# Reading a nanobody interface, edit by edit

A phenylalanine on one strand of the target lies against the nanobody's CDR3 loop, offering a ring to pack on and a backbone to hydrogen bond with. The target is an HPr-rel-A system PqqD family peptide chaperone from Burkholderiales. All structures and binding effects here come from prediction rather than measurement.

Target sequence: MRWRSAPDDEFLWAEWDREFVVFHRPSGQTHFVNAASAALLREILLEPMDALDASRALAAQSPDATDPDADFARYVFGLLVRFEELGLVVRVSP

Starting nanobody: DVQLVESGGGSVQAGGSLRLSCAASGRTFFFFKRAWFRQAPGKEREFVVAIDLATFRTSYADSVKGRFTISVDNAKDTVYLQMNSLKPEDTAVYYCAAVDEDHIFGIKTLYWGLGTQVTVSS

A model of the two together, with the target as the first chain:
């Protein structure tokens, strides 16, 4: 199961008080997200990825990059499902 | 889901006061965090104040601390913004927001009101 970020023109990004803010045009909603979520949406998921590959890409951005464990990959899976519920990512059909 | 209606905007002289109201309706029970934001013409929307309705903890932007006070009337499901010692730089459209917070993933989703204009003249 793979996801990709929604089209870039659907997002307006800002940084405010050390938080990342995104306005999603189709839903009209504004979200405050942490740095990991912003990296997933703005950088990592520009190409379709499954949760494991997305978790590896996210972990690689850490100064102490190590392979993510199963708990972290499961966390990223849940986060991608949540992003999909909000319309911020889409599933890529098999 | 939740709907927010702001009121109380208007024009005042510098040094004056205004009280804004934000009445909430719909599925309000699960929205325990409320906030005010403002947007001046040609500028980005900026944070003003937030309150947690469960704990009554507040957070103010530095630019408004000591001048603005947020308060709540739970019976009317309404939050207020008391704005004292107003300055021309406080001129903006003020937006109320209700915040849905996902504690597992740290995502905060804001639902916006339509805004109310505040104009402070010298």
């Amino acid at each position: 199961m793979r996801w990709r970020s929604a089209p870039d023109d659907e997002f307006l990004w800002a940084e405010w008080d050390r938080e990342f803010v995104v306005f999603h045009r189709p839903s009209g909603q504004t979200h405050f997200v942490n740095a990991a979520s912003a990296a997933l949406l703005r950088e990592i998921l520009l190409e379709p990825m499954d949760a494991l590959d997305a978790s590896r890409a996210l972990a690689a951005q850490s100064p102490d990059a190590t392979d993510p464990d199963a708990d972290f990959a499961r966390y990223v899976f849940g986060l991608l499902v949540r992003f999909e519920e909000l319309g911020l990512v889409v599933r890529v059909s098999p | 889901d939740v709907q927010l209606v702001e009121s109380g905007g208007g024009s005042v002289q510098a040094g004056g006061s205004l009280r804004l109201s934000c009445a909430a309706s719909g599925r309000t029970f699960f929205f325990f965090k409320r906030a005010w934001f403002r947007q001046a013409p040609g500028k980005e929307r900026e944070f003003v104040v937030a309150i947690d309705l469960a704990t009554f903890r507040t957070s103010y932007a530095d630019s408004v601390k000591g001048r603005f006070t947020i308060s709540v009337d739970n019976a009317k499901d309404t939050v207020y913004l008391q704005m004292n010692s107003l300055k021309p730089e406080d001129t903006a459209v003020y937006y109320c927001a209700a915040v849905d917070e996902d504690h597992i993933f740290g995502i905060k989703t804001l639902y916006w009101g339509l805004g109310t204009q505040v104009t402070v003249s010298s």

Numbering is sequential along each chain, without an antibody scheme. That phenylalanine is target F32, and the binder has an F32 of its own. At the start, CDR3 runs along target residues 29 to 33 and reaches the helical surface around target Y75 and R82. Edits are always in the binder, and each variant is compared with the baseline, the best design so far.

## CDR3 along the strand and helix

Q: Are D100→S, G106→S, T109→N and L110→A harmful or helpful? D100 grazes target R82, and G106 grazes target F32, V33 and N34. T109 packs on target Q29 and H31 and hydrogen bonds to H31. L110 pairs its backbone with target T30 and packs on target F32.

A: Very harmful, the prediction suggests, and no reliable pose emerges. Alanine keeps the backbone but has little side chain to pack with, which may contribute, though the four edits cannot be separated.

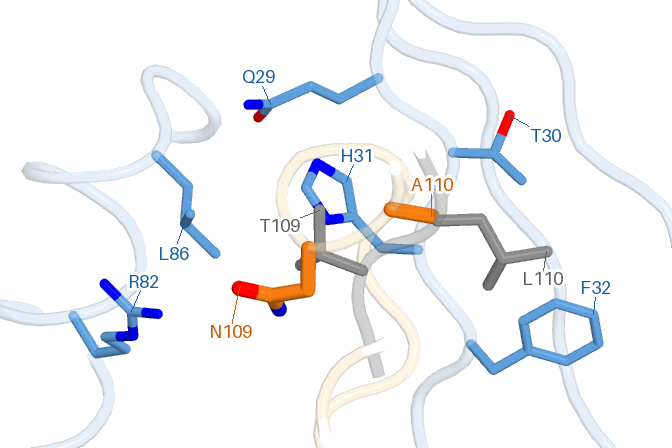
T109→N and L110→A laid onto the baseline pose near target Q29 to F32, with old side chains gray, new ones orange and target residues blue. In every panel, a dashed line is a polar contact in that particular model; the description keeps to bonds found in a majority of the models.

Q: Would D102→N, I107→P and Y111→E make the binder better? D102 forms a salt bridge with target R82, I107 packs on target V33, F83 and L86, and Y111 brushes target Q29.

A: Probably not; it looks worse, and its placement is uncertain. Asparagine lacks the charge for a salt bridge, while proline restricts the backbone and removes its hydrogen bond donor. Either could unsettle the loop.

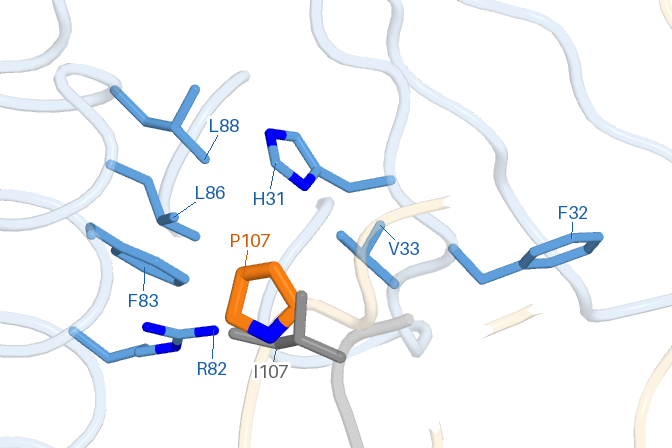
I107→P near target V33, F83 and L86.

Q: Would swapping the baseline for R34→M, F105→I and L110→V improve our hit? R34, in CDR1, has no lasting target contact. F105 rests on target Y75, G78, L79 and R82, and L110 lies along the target strand.

A: No, a large predicted setback, with no dependable pose. Isoleucine branches close to the backbone and may fit the helix poorly, but that is a guess with three edits in play.

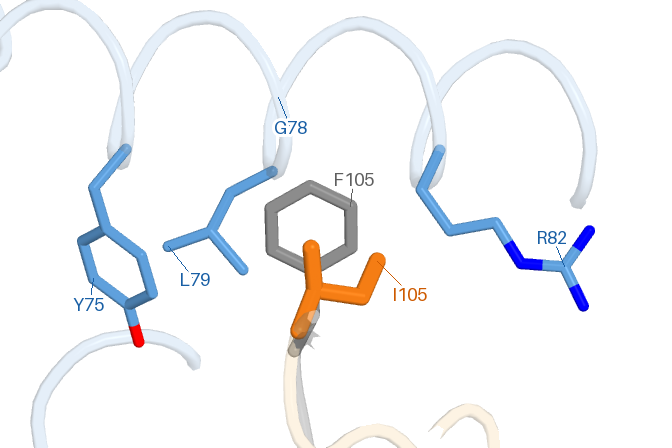
F105→I beside target Y75, G78, L79 and R82.

Q: Do D102→T, F105→S, K108→G and T109→Y favour or disfavour binding? D102 and F105 meet the target helix, and T109 meets target H31. K108 forms a salt bridge with target E19, packs on target F32 and pairs with its backbone.

A: They strongly disfavour predicted binding, and the complex has no clear arrangement. Two salt bridges and a large hydrophobic side chain go at once, with nothing obvious to replace them.

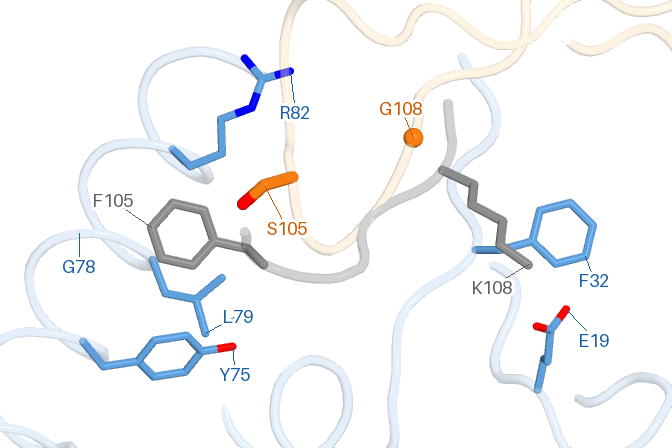
F105→S and K108→G laid onto the baseline pose near target E19, F32 and Y75.

Q: Are D102→L, L110→M and Y111→G gain-of-affinity substitutions? The old residues contact target R82, target T30 and F32, and, lightly, target Q29, respectively.

A: No, predicted affinity falls sharply, leaving no trustworthy pose. Leucine cannot pair with arginine's charge, and glycine may loosen the end of CDR3.

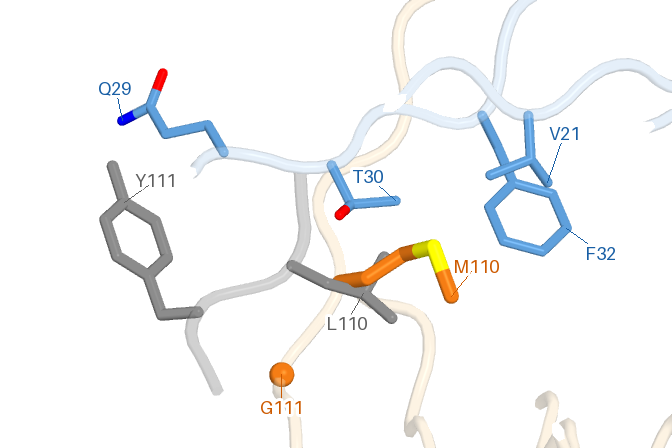
L110→M and Y111→G near target V21, Q29, T30 and F32.

Q: With D102→E, K108→I and Y111→L, does the binder become less sticky? D102 and K108 bridge to target R82 and E19, respectively, while Y111 only skims target Q29.

A: Yes, much less sticky in the model, which cannot place it reliably. Glutamate preserves the charge at 102, so suspicion falls more on the other edits, including an isoleucine that leaves target E19 without a partner.

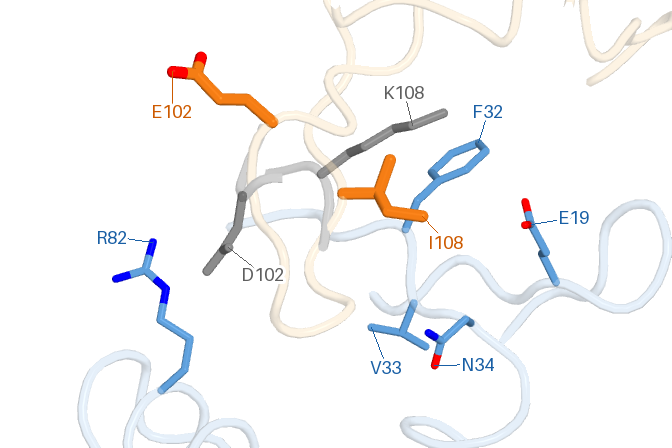
K108→I and D102→E near target E19, F32 and R82.

Q: Are F105→Y, I107→F, L110→Y and Y111→G harmful or helpful? F105 and I107 cover the target's helical patch, L110 packs on target F32, and Y111 lies at the edge by target Q29.

A: Very harmful, by prediction, with no settled pose. Three packing side chains grow together, so crowding is a plausible cause.

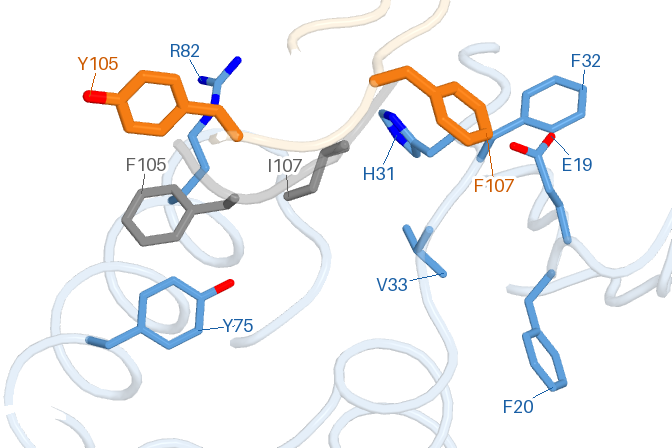
F105→Y and I107→F laid onto the baseline pose near target V33, Y75 and R82.

Q: Would F105→K, K108→Y, T109→H and Y111→Q make the binder better? F105 packs around target L79, K108 reaches target E19 and F32, and T109 and Y111 lie by target Q29.

A: Probably not; it looks far worse, and its position is unresolved. Positive charge leaves the neighbourhood of acidic target E19 and arrives near target R82, probably a poor trade at both ends.

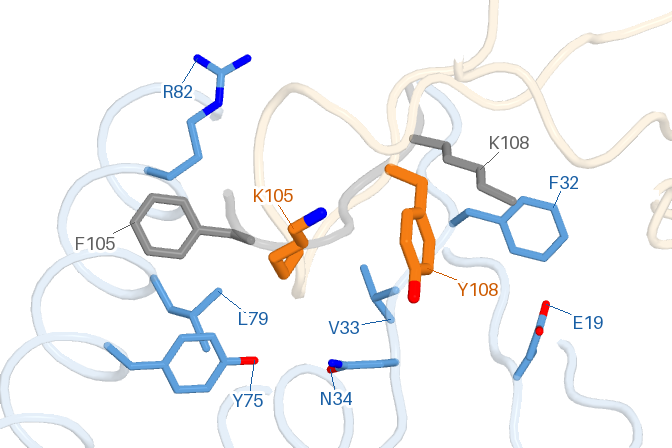
K108→Y and F105→K near target E19, F32, L79 and R82.

Q: Would swapping the baseline for D100→E, K108→V, T109→K and L110→H improve our hit? D100 sits at the fringe of target R82. The other three follow target Q29 to F32, with K108 also reaching target E19.

A: No, a major setback in the prediction, which offers no firm pose. Three consecutive side chains change along the paired backbone and may disturb its fit.

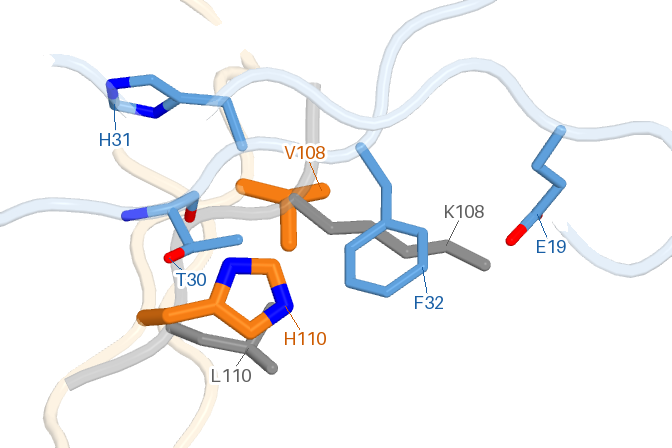
L110→H and K108→V laid onto the baseline pose near target E19 and T30 to F32.

Q: Do I104→M, K108→V and T109→Y favour or disfavour binding? I104 brushes target Y75, K108 contacts target E19 and F32, and T109 hydrogen bonds to target H31.

A: They are expected to disfavour it heavily, and no convincing pose appears. Valine supplies no charge, and tyrosine probably cannot place its hydroxyl where threonine does.

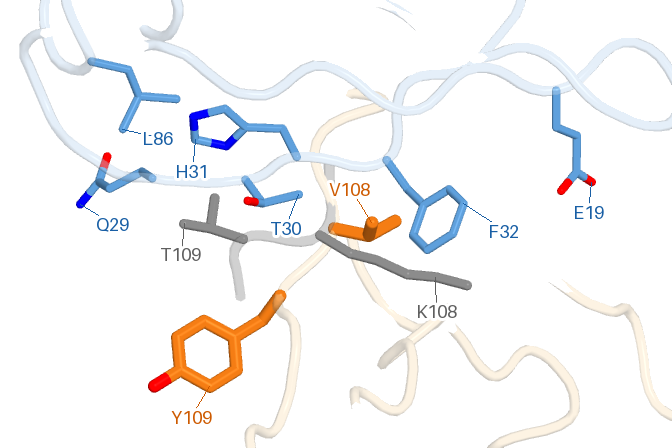
T109→Y and K108→V near target E19, Q29, H31 and F32.

Q: Are F105→V, K108→H and L110→A gain-of-affinity substitutions? F105 covers the target helix, while K108 and L110 both pack on target F32 and bond to its strand.

A: No, computed affinity drops steeply and the pose is uncertain. Valine and alanine offer less hydrophobic surface, and mostly neutral histidine is likely a weak partner for target E19.

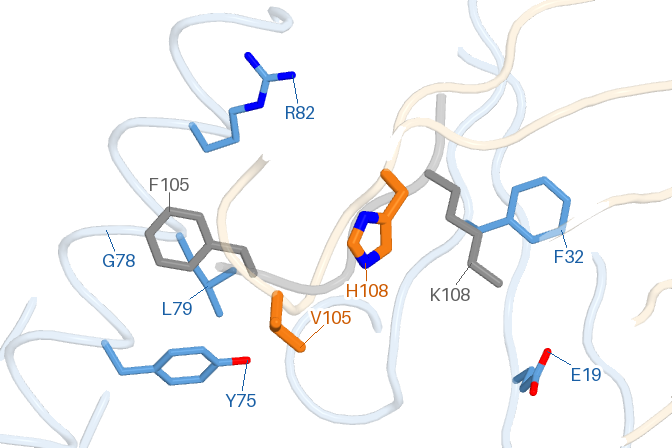
F105→V and K108→H near target E19, F32, Y75 and L79.

## Around target E19, F32 and W16

Q: With F29→S, K33→R and K108→G, does the binder become less sticky? F29 and K33, in CDR1, make no steady target contact. K108 holds target E19 by charge and target F32 by packing and backbone pairing.

A: No, it is predicted to become much stickier, and this variant becomes the baseline. R33 takes over the salt bridge to target E19 and the packing on target F32. G108 keeps the backbone bond, and S29 stays out of contact.

Binder V99 now also packs on target F32, and framework E44 gains packing on target L12 and a salt bridge with target R25. Binder I107 leaves target V33, T109 leaves target Q29, and W112 loses its hydrogen bond to target T30.

Glycine may be making room for the arginine. K108→G also appears in an earlier losing variant, so the combination seems to matter.

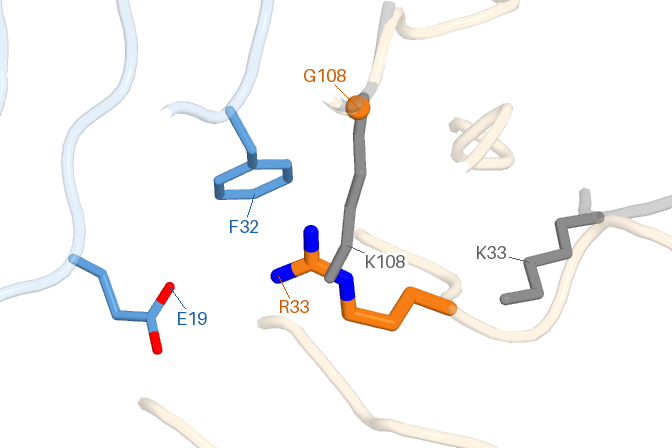
K108→G and K33→R beside target E19 and F32.

Q: Are D52→R, V99→I, D102→E and F105→L harmful or helpful? D52, in CDR2, has no regular target contact, and V99 packs on target F32. D102 bridges to target R82, and F105 rests on target Y75, G78, L79 and R82.

A: Helpful, the model suggests, and all four join the baseline. R52 adds a salt bridge to target E19, and I99 reaches target W16 as well as F32. L105 keeps the helix contacts and adds a backbone hydrogen bond to target Y75, while E102 only grazes target R82.

Binder F37 and A50 gain target W16, and binder F32 meets target F32. Binder R33 loses its packing on target F32, and I107 leaves target H31 and L86. Better charge matching and wider aromatic coverage probably outweigh these losses, though no edit is isolated.

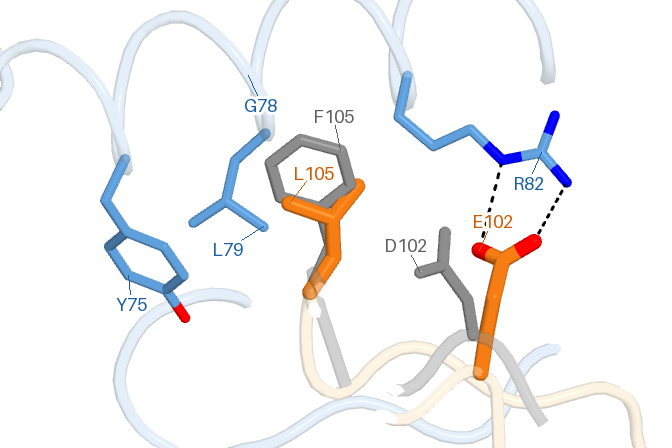
F105→L and D102→E beside target Y75, G78, L79 and R82.

Q: Would E102→Y, T109→S and L110→H make the binder better? E102 and T109 lightly touch target R82 and T30, respectively. L110 packs on target V21 and T30 and pairs with the T30 backbone.

A: Probably not; it looks far worse and has no reliable placement. A polar histidine may suit the surface around target V21 poorly.

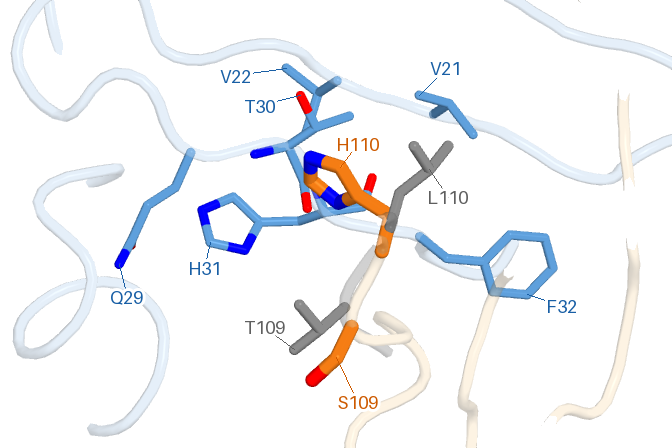
L110→H and T109→S laid onto the baseline pose near target V21 and Q29 to F32.

Q: Would swapping the baseline for I99→R, E102→K and G108→L improve our hit? I99 packs on target W16 and F32, E102 grazes target R82, and G108 pairs with the backbone of target F32.

A: No, a severe predicted setback, without a credible pose. Arginine brings charge into a hydrophobic contact, lysine may repel target R82, and leucine may crowd the space that glycine frees.

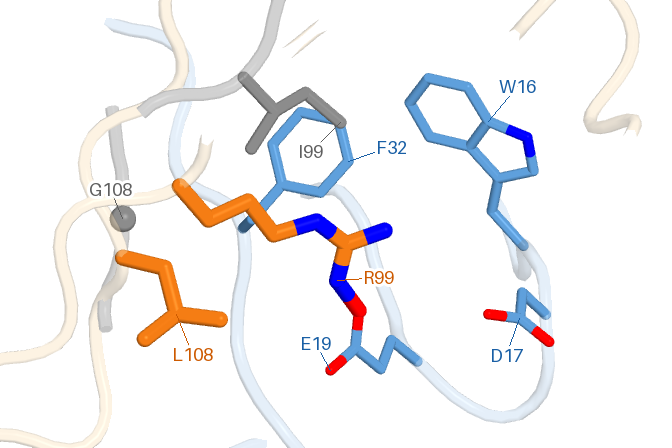
G108→L and I99→R near target W16, D17, E19 and F32.

Q: Do A50→H, I99→W and E102→Y favour or disfavour binding? A50 and I99 both pack on target W16, I99 also meets target F32, and E102 skims target R82.

A: They strongly disfavour modelled binding. H50 packs on and hydrogen bonds to target W16, and W99 touches both target rings, but Y102 makes no steady contact. Binder G106 gains a backbone bond to target N34, and I107 trades target L79 for H31 and V33.

However, binder R52 loses its salt bridge to target E19, and binder F32 leaves target F32. The larger rings may push neighbouring contacts apart.

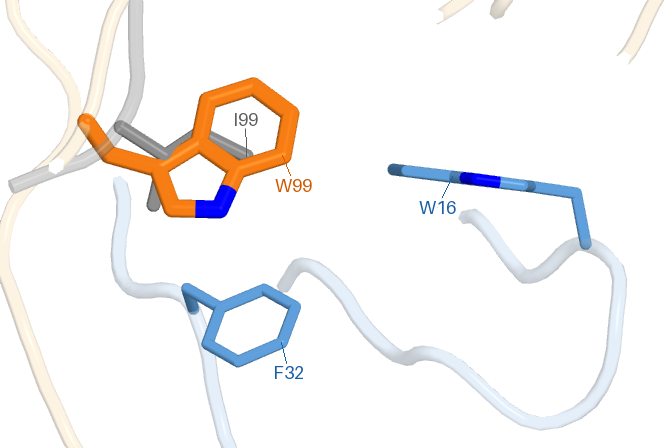
I99→W beside target W16 and F32.

Q: Are F32→V, A50→Y and E102→D gain-of-affinity substitutions? Binder F32 packs on target F32, A50 sits against target W16, and E102 lightly touches target R82.

A: No, expected affinity is greatly reduced. V32 and D102 have no lasting contact, Y50 merely brushes target D17 and E19, and binder I99 loses target W16. Binder R33 regains target F32 and G106 bonds to target N34, evidently without compensating. Tyrosine may be too large to keep target W16 close.

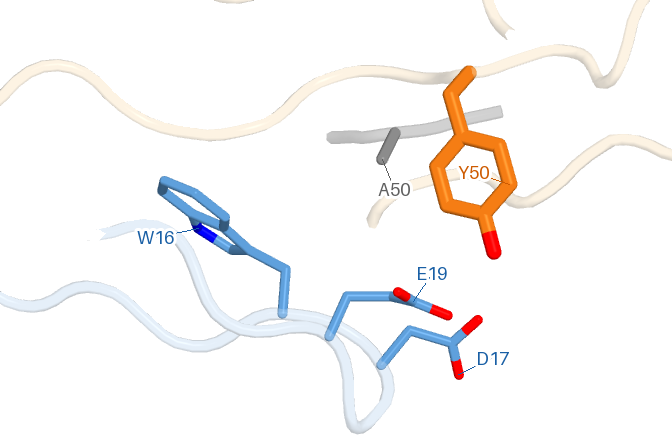
A50→Y near target W16, D17 and E19.

## The strand around target T30

Q: With F56→G, I104→G and L110→V, does the binder become less sticky? F56, in CDR2, has no steady target contact, and I104 brushes target Y75. L110 packs on target V21 and T30 and pairs with the T30 backbone.

A: No, it is predicted to become stickier, and these edits are kept. V110 retains those contacts and adds target H31 and F32. G56 stays out of contact, and G104 still grazes target Y75. Binder F37 gains target V21, G106 bonds to the backbone of target N34, and I107 regains target V33, while L105 leaves target G78.

Valine favours strand geometry and may let the chains sit closer. It also appears in an earlier losing variant, however, and the two glycines could share the credit.

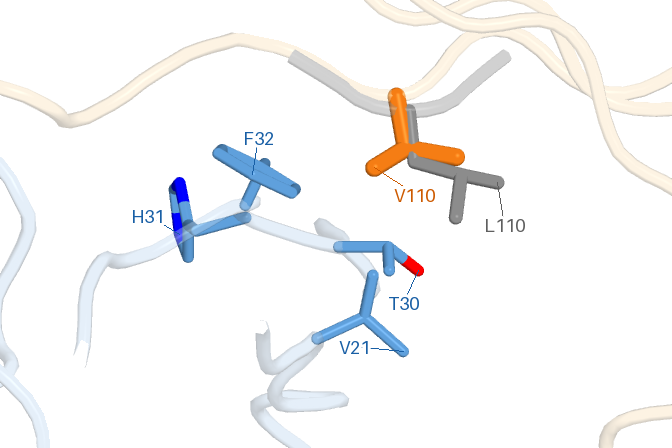
L110→V beside target V21, T30, H31 and F32.

## The whole interface

That last variant is the overall best, with a confidently modelled interface and far better predicted binding than the start. It carries F29→S, K33→R, D52→R, F56→G, V99→I, D102→E, I104→G, F105→L, K108→G and L110→V.

Final nanobody: DVQLVESGGGSVQAGGSLRLSCAASGRTSFFFRRAWFRQAPGKEREFVVAIRLATGRTSYADSVKGRFTISVDNAKDTVYLQMNSLKPEDTAVYYCAAIDEEHGLGIGTVYWGLGTQVTVSS

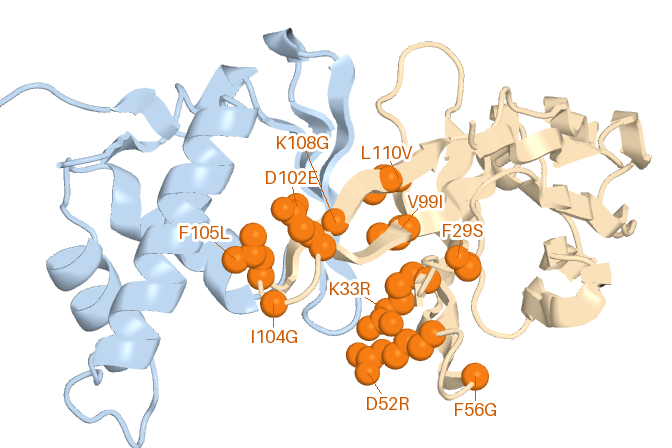
The final complex, with the target pale blue, the binder pale orange and side chains that differ from the start as orange spheres.

What does this target want? The predictions favour a CDR3 whose backbone pairs with target T30, F32 and N34, through binder V110, G108 and G106. They favour medium-sized hydrophobic side chains at binder 99, 105, 107 and 110, and a small one at 50. Target W16 and F32 should be well covered, with binder F32 and framework F37 and F47 contributing.

They also favour matched charges. In the final model, binder R33, R52 and R57 serve the acidic patch of target D17 and E19, while binder E102 and E44 pair with target R82 and R25.

They argue against bulky rings at binder 50, 99 and 110, positive charge facing target R82, small or charged residues at 105, and leaving target E19 unpartnered. Since every variant combines edits, these preferences are inferences from groups of changes.